# Fitting an antibody to a Priestia minor capsid protein

This site on a minor capsid protein from Priestia poses a mixed chemical problem. Its strands and loops set acids and arginines beside hydrophobic side chains, and an antibody Fv must accommodate them all. Every structure and binding effect here is computed, not measured.

Target: MSIQDFIKFLKSFVSTPLYPNAFPATAPKQSIMVEVGQGLGSRGSISDVTLTLTVRAEQMGKAESISKDVINKLDGLTDEPIGESGQIVLIKSQQLVPSYLGKSDSDNHYYMNNFRVLVND

Starting Fv: VH: QVQLRESGPGLVKPSQTLSLTCTVSGDLNSKIAASWNWIRQRPGRGLEWIGYISKRGFTFYNPSLRSRIAISLETAKNQLSLRLSSVSAADTAIYYCARVVSYLDGDDFYAYFDFWGQGTLVTVSS VL: DIQMTQSPSSLSASVGDRVTITCRASHNISNLLNWYQQKPGKAPKLLIYAADNLQSGVPSRFSGSGSRTDFTLTISSLQPEDFAAYYCQQSLNLPRTFGQGTRLEIK

Co-folded model of the target and the binder:
């Protein structure tokens, strides 16, 4: 299961532009960085991974609003397709509210959400 | 509390389409991860999973029946439906709708059927 | 597909007996195995989830064990109300699959 598979999956739920691993220079001010990390290992064919979504926007209220919407849309998803033949078994938010990371020199505000994702590939 | 009830014709003629409705009531706004499933049980036989539909409307069907199944969700009426085409006597069964719930407790994952309808018998006969 | 094979298909036993029912998965399913009881004319009822967790309200004479591919359901001292059909079910993969069932009858 690649990060591109996760990006394609996330586009079904989130309209804000999504980018893997970094905010490229061409990214809109309002955008989301997606990172996939190791979780607690496998349960048979189920992989346990961490999905981190970092939301950026020029206004703190907007960044927070997008971040809360992401939690509401992803938390508790089950039995959804991903990739060619994969299945999202469960997505569980690790937070009730987004984590504020601060403001950049260019006045962008950043919020982070972590999810545990059980994926069967 | 979530409650499920199957309804539909008790008798269907061979080669016709079996149509069932499952009405879901109770706390439908629960935040628990859930999917809605159809299961059948032929006379004197075991449980056979037919398929499911997710909240977003994604379906997955048992490969053994896939070409004949259609499951749909009508959220305005709190109903899911099953259509099984080209039936024969082999499709005579009790049909159940059921909810699968999925959750994490710490690092442990759990998923099981927690609520079942009472079942409805469908007989395929001339 | 993950095939679930129960043994035995039927079993006769007396009240007070210790009964063991086994379930074998064709693939490693970790501990993702549930047990259900079904009495005649009724919908199935959850007994055990994730191999060895007893559902609330289920008597303590029921227990489950196993992991990966081999699982057991044990009834330590059979009661009259325990004569029913028993099914295992894997919760790892789609399609969702059940064992063929074990019918437990009075001897």
């Amino acid at each position: 299961m690649s990060i591109q598979d996760f990006i394609k999956f996330l586009k079904s739920f989130v309209s804000t532009p999504l980018y893997p691993n970094a905010f490229p220079a061409t990214a809109p001010k309002q955008s989301i960085m997606v990172e996939v990390g190791q979780g607690l290992g496998s349960r048979g064919s189920i992989s346990d991974v961490t999905l981190t979504l970092t939301v950026r926007a020029e206004q703190m209220g907007k960044a927070e609003s997008i971040s809360k919407d992401v939690i509401n849309k992803l938390d508790g998803l089950t039995d959804e397709p991903i990739g060619e033949s994969g299945q999202i078994v469960l997505i569980k938010s690790q937070q009730l509210v987004p984590s504020y990371l601060g403001k950049s020199d260019s006045d962008n505000h950043y919020y982070m959400n972590n999810f545990r994702v059980l994926v069967n590939d | 509390q979530v409650q499920l009830r199957e309804s539909g014709p008790g008798l269907v003629k061979p080669s016709q389409t079996l149509s069932l409705t499952c009405t879901v009531s109770g706390d439908l706004n629960s935040k628990i991860a859930a999917s809605w499933n159809w299961i059948r049980q032929r006379p004197g036989r075991g449980l056979e999973w037919i398929g499911y539909i997710s909240k977003r409307g994604f379906t997955f069907y048992n490969p053994s029946l896939r070409s004949r199944i259609a499951i749909s969700l009508e959220t305005a009426k709190n109903q899911l439906s099953l259509r099984l085409s080209s039936v024969s006597a082999a499709d005579t069964a009790i049909y159940y709708c059921a909810r699968v719930v999925s959750y994490l407790d710490g690092d442990d994952f759990y998923a099981y059927f927690d609520f079942w309808g009472q079942g409805t018998l469908v007989t395929v006969s001339s | 597909d993950i095939q679930m094979t129960q043994s035995p298909s039927s079993l006769s036993a007396s009240v007070g007996d210790r009964v063991t029912i086994t379930c074998r998965a064709s693939h490693n399913i970790s501990n993702l195995l549930n047990w259900y009881q079904q009495k005649p004319g009724k919908a199935p009822k959850l007994l055990i989830y994730a191999a060895d967790n007893l559902q609330s309200g289920v008597p303590s004479r029921f227990s489950g064990s196993g992991s990966r591919t081999d699982f057991t359901l044990t009834i330590s001292s059979l009661q009259p109300e325990d004569f029913a059909a028993y099914y295992c079910q894997q919760s790892l993969n789609l399609p969702r699959t059940f064992g063929q069932g074990t019918r437990l009858e009075i001897k």

Binder residues are marked VH or VL and numbered sequentially along each chain; unmarked residues are the target's. Each mutant is compared with the parent, the best design so far.

## VL R96F

Problem: VL R96, in CDR-L3, forms a salt bridge with D79. Is VL R96F expected to keep, gain or lose binding?

Solution: It is likely to lose binding. No reliable pose emerges, plausibly because phenylalanine cannot balance the acid's charge.

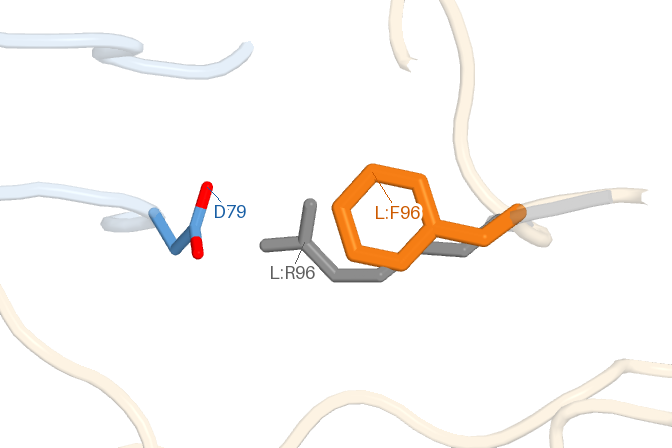
VL R96F overlaid on the parent's pose near D79, with the old side chain gray, the new orange and target residues blue. These views use one predicted model apiece and draw its polar contacts as dashes; the description keeps to bonds found in a majority of the models.

## VL L92S and VL R96M

Problem: VL L92 packs against I46 and hydrogen-bonds through its backbone to N120, while VL R96 pairs with D79. Is VL L92S with VL R96M predicted to bind more strongly, more weakly or equally?

Solution: Much more weakly, with no dependable pose. Hydrophobic bulk and a charge disappear together, so their costs cannot be separated.

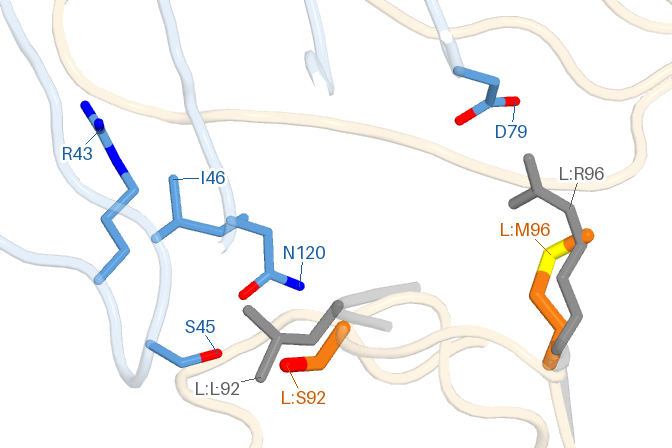
VL L92S and VL R96M overlaid on the parent's pose, with I46, D79 and N120.

## VH R56G

Problem: VH R56, in CDR-H2, rests against F13 and forms a salt bridge with E80. Would VH R56G hurt the predicted grip?

Solution: Yes, severely. The placement becomes uncertain, probably because glycine offers neither packing surface nor charge.

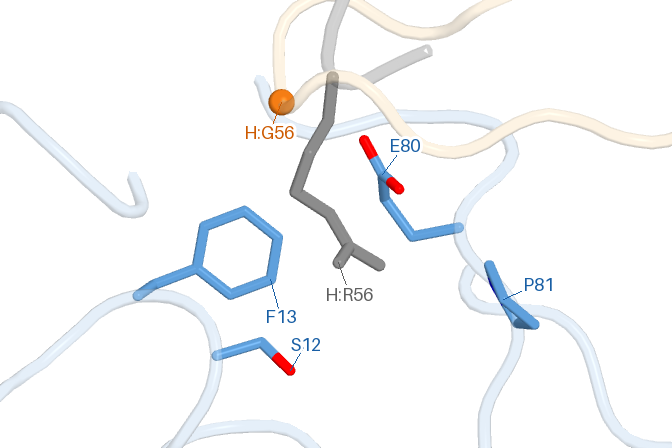
VH R56G near F13 and E80.

## VH R56M and VH F58V

Problem: VH R56 contacts F13 and E80, and VH F58 lies against P81. Does VH R56M with VH F58V improve predicted recognition?

Solution: No, recognition worsens, and the pose is unresolved. The missing charge, the missing ring or both could be responsible.

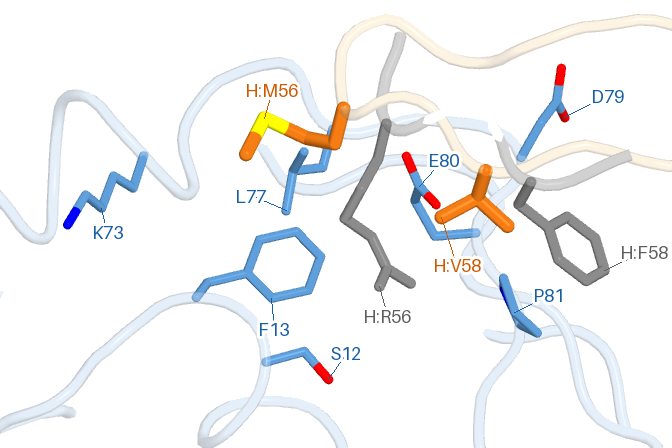
VH R56M and VH F58V near F13, E80 and P81.

## VL R96L

Problem: VL R96L replaces the partner of D79 with leucine. Should binding be expected to hold, rise or fall?

Solution: Predicted binding falls sharply, without a trustworthy pose. Three hydrophobic replacements here now accompany losses, suggesting that D79 needs its countercharge.

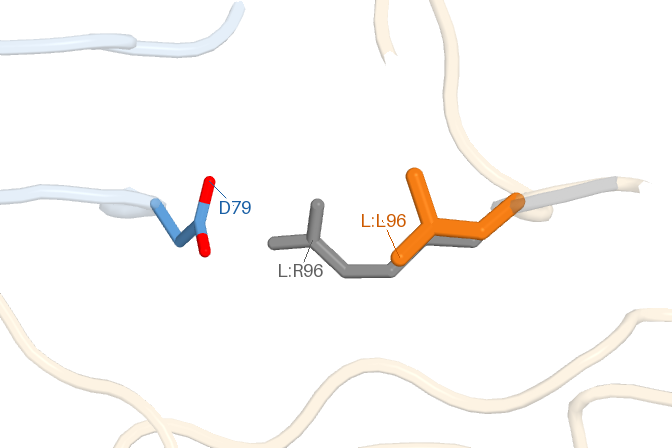
VL R96L overlaid on the parent's pose beside D79.

## VH D107T

Problem: VH D107, in CDR-H3, touches L40, makes a backbone hydrogen bond to R43 and forms a salt bridge with R116. Sort VH D107T by predicted binding: stronger, weaker or unchanged.

Solution: Much weaker, with no clear placement. Threonine is polar but neutral, so the charge facing R116 probably matters.

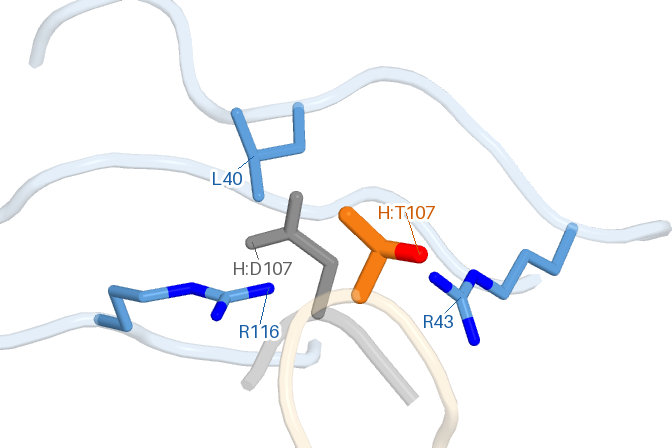
VH D107T with L40, R43 and R116.

## VH R56F

Problem: VH R56F puts a ring where arginine meets F13 and E80. Would it harm the modelled grip?

Solution: Yes, greatly, and no firm pose results. Phenylalanine could in principle pack against F13, but apparently cannot replace a flexible, charged group beside E80.

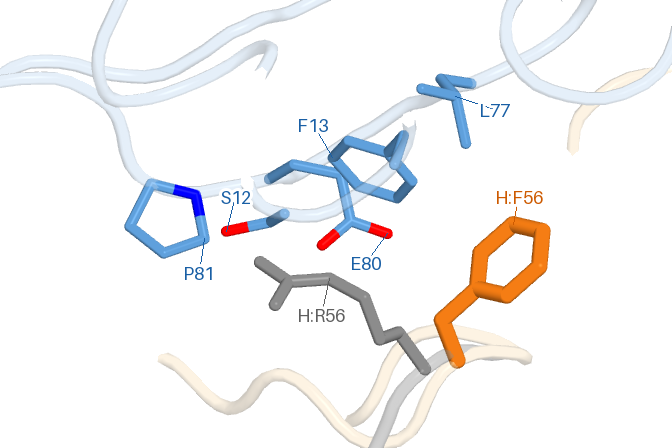
VH R56F near F13 and E80.

## VH S35G and VH Y52W

Problem: VH S35, in CDR-H1, hydrogen-bonds to D79. VH Y52 packs against that acid and hydrogen-bonds to its backbone. Does VH S35G with VH Y52W improve computed recognition?

Solution: No, recognition is far worse and the pose doubtful. Two hydroxyls vanish and a larger ring arrives; any of these changes might disturb D79.

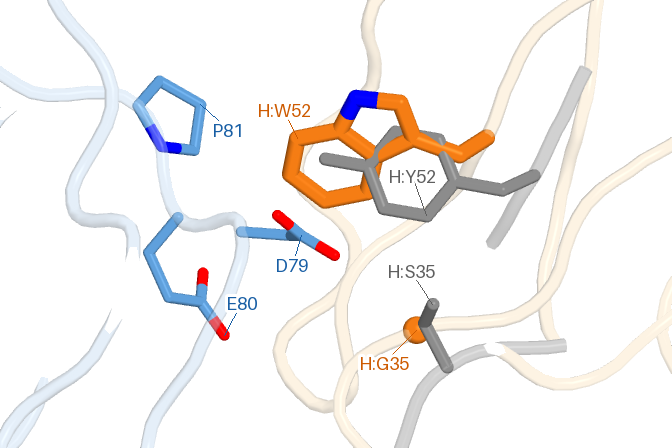
VH S35G and VH Y52W near D79, E80 and P81.

## VH S35H

Problem: VH S35H exchanges a small hydrogen-bond partner of D79 for a larger one. Is binding expected to be kept, gained or lost?

Solution: A loss is predicted, with no settled pose. Histidine can donate a hydrogen bond, but may not fit serine's space.

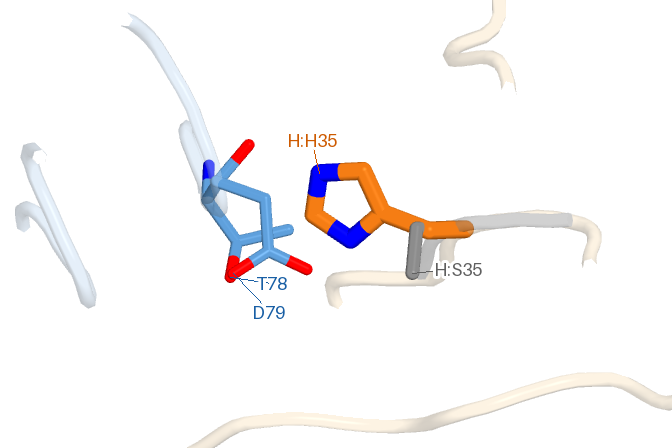
VH S35H overlaid on the parent's pose, with T78 and D79.

## VH A33Q and VL L94T

Problem: VH A33 sits against G76 and T78, and VL L94 against Q87. Classify VH A33Q with VL L94T as a predicted stronger, weaker or equal binder.

Solution: Far weaker, and its placement is unreliable. Glutamine might crowd the target loop, but this pair alone cannot assign the cause.

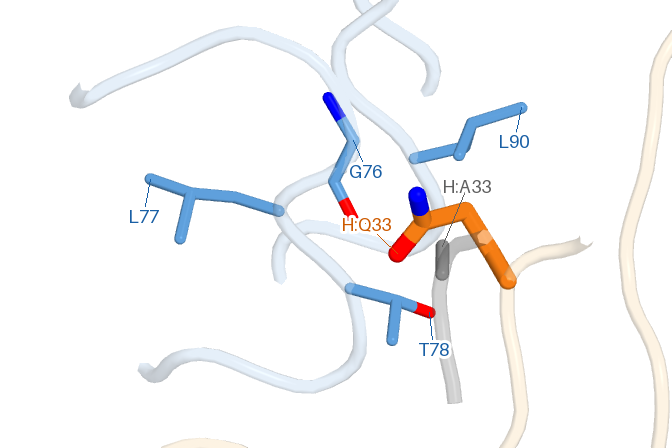
VH A33Q near G76, L77 and T78.

## VH Y52H and VH L104Y

Problem: VH Y52 holds D79, while VH L104 packs against L90 and R116. Would VH Y52H with VH L104Y hurt the predicted grip?

Solution: No, binding should hold about steady, and the parent stays. VH H52 touches D79 without the hydrogen bond, while VH Y104 additionally reaches K92 and L118. VH D107 gains a backbone hydrogen bond to R116, and VH S102 loses its bond to T78. These gains and losses may cancel.

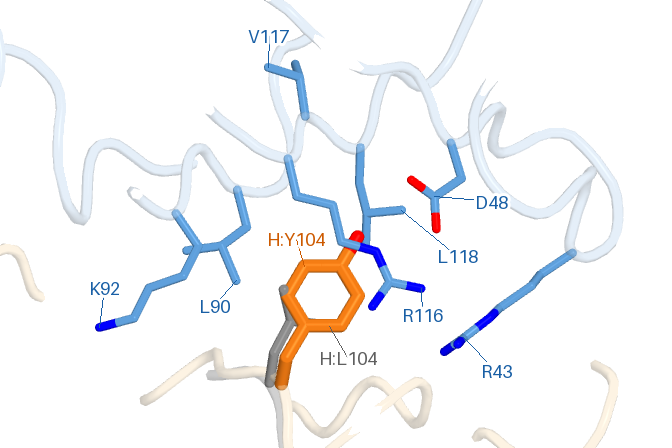
VH L104Y with L90, K92, R116 and L118.

## VL L94T

Problem: VL L94 packs against Q87. Does VL L94T alone confer better predicted recognition?

Solution: Yes, much better, and this mutant becomes the parent. Threonine only grazes Q87, but VH Y52 now hydrogen-bonds to it. A smaller, polar neighbor may free the glutamine's amide for that bond. The result also implicates VH A33Q in the earlier pair's loss.

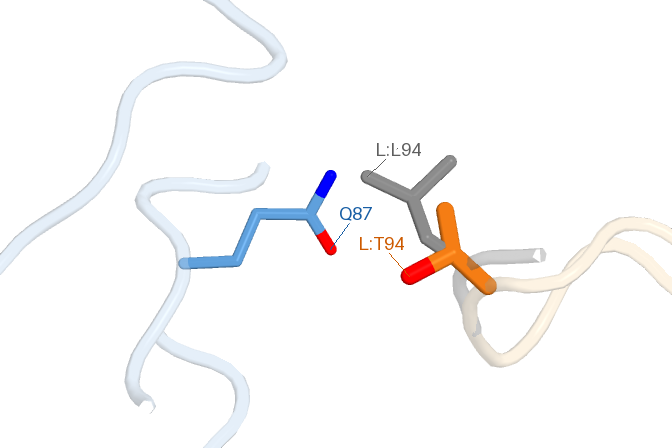
VL L94T beside Q87.

## VH F58Y and VL N93R

Problem: VH F58 packs against P81, and VL N93 now only brushes S45 and N120. Is VH F58Y with VL N93R expected to keep, gain or lose binding?

Solution: It is likely to gain binding, and both mutations carry forward. VH Y58 retains the P81 contact, while VL R93 packs against N120. Arginine's reach may help, though neither mutation is tested alone.

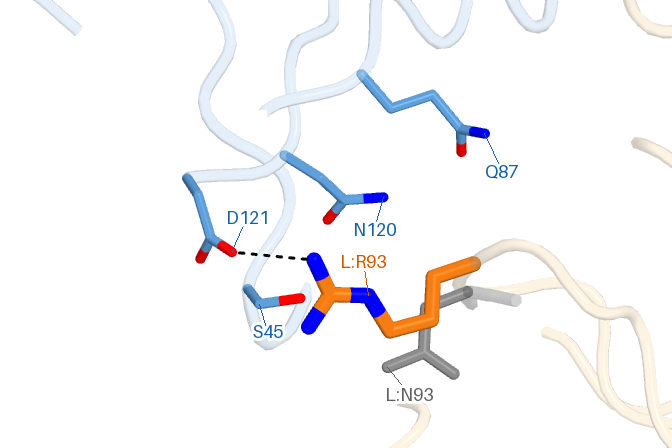
VL N93R near S45, N120 and D121.

## VH R56H

Problem: In this parent, VH R56 packs against F13, L77 and E80, with a backbone hydrogen bond involving E80. Sort VH R56H by predicted binding: stronger, weaker or unchanged.

Solution: Weaker, so arginine stays. Histidine keeps F13 and L77 but loses E80. As with the other replacements, a long, positive side chain seems better suited to this acid.

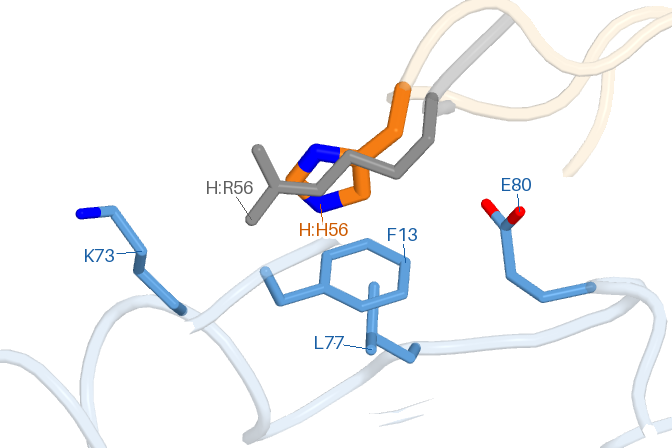
VH R56H with F13, L77 and E80.

## VH F60K

Problem: VH F60, in CDR-H2, has no consistent contact with the target. Would VH F60K hurt the modelled grip?

Solution: No, it improves it, giving a new parent. Lysine makes only glancing contact with Q87, while VH F109 gains packing against I46 and VL R93 a hydrogen bond to N120. The benefit may be indirect; lysine's own contact does not explain it.

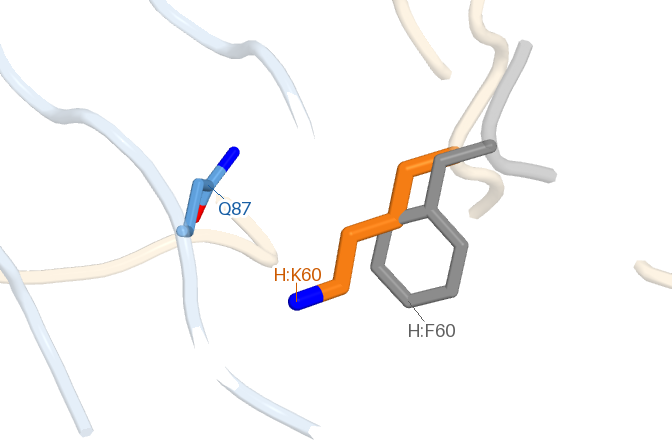
VH F60K near Q87.

## VH S54V and VH L104G

Problem: VH S54 hydrogen-bonds to E80, and VH L104 covers L90 and R116. Does VH S54V with VH L104G improve predicted recognition?

Solution: No, it worsens greatly, and neither mutation is kept. VH V54 packs against D79 instead, and VH G104 scarcely reaches its former partners. VH D107 loses its R116 salt bridge, VH F109 leaves L90, and VH R56 loses its backbone bond to E80. New salt bridges (VH R56 to E80, VH D108 to R43) and a hydrogen bond from VH S102 to T78 evidently do not compensate. Either mutation could drive the loss.

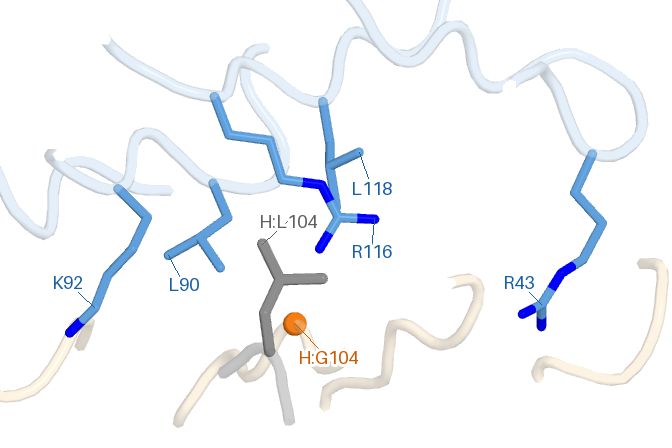
VH L104G near R43, L90 and R116.

## What this target wants

The best design combines VH F58Y, VH F60K, VL N93R and VL L94T. It is predicted to bind far better than the start, with a confidently modelled interface.

Final Fv: VH: QVQLRESGPGLVKPSQTLSLTCTVSGDLNSKIAASWNWIRQRPGRGLEWIGYISKRGYTKYNPSLRSRIAISLETAKNQLSLRLSSVSAADTAIYYCARVVSYLDGDDFYAYFDFWGQGTLVTVSS VL: DIQMTQSPSSLSASVGDRVTITCRASHNISNLLNWYQQKPGKAPKLLIYAADNLQSGVPSRFSGSGSRTDFTLTISSLQPEDFAAYYCQQSLRTPRTFGQGTRLEIK

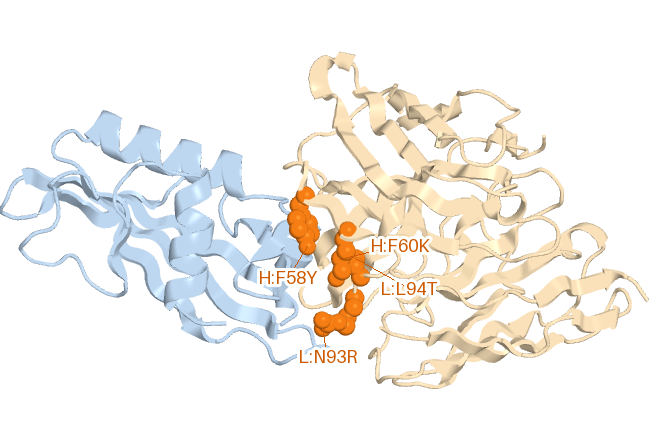
The final complex, with the target pale blue, the binder pale orange and mutated side chains as orange spheres.

The predictions favor matched charges: VL R96 at D79, VH R56 beside E80 and F13, and VH D107 at R116. Hydroxyls complete the setting of the acids, with VH S35 and VH Y52 bonding to D79 and VH S54 to E80.

They also favor polar partners for the target's amides. In the final model, VL T94 and VH Y52 both hydrogen-bond to Q87, and VL R93 bonds to S45 and N120. Lysine is preferred to phenylalanine at VH position 60.

Nonpolar packing comes from VH L104, VH F109 and VL L92 across I46, V89, L90 and L118, and from the VH Y58 ring on P81, though these positions are not tested singly.

The predictions argue against neutralizing the three charged anchors, enlarging VH A33 or VH S35, or stripping hydroxyls and hydrophobic bulk together.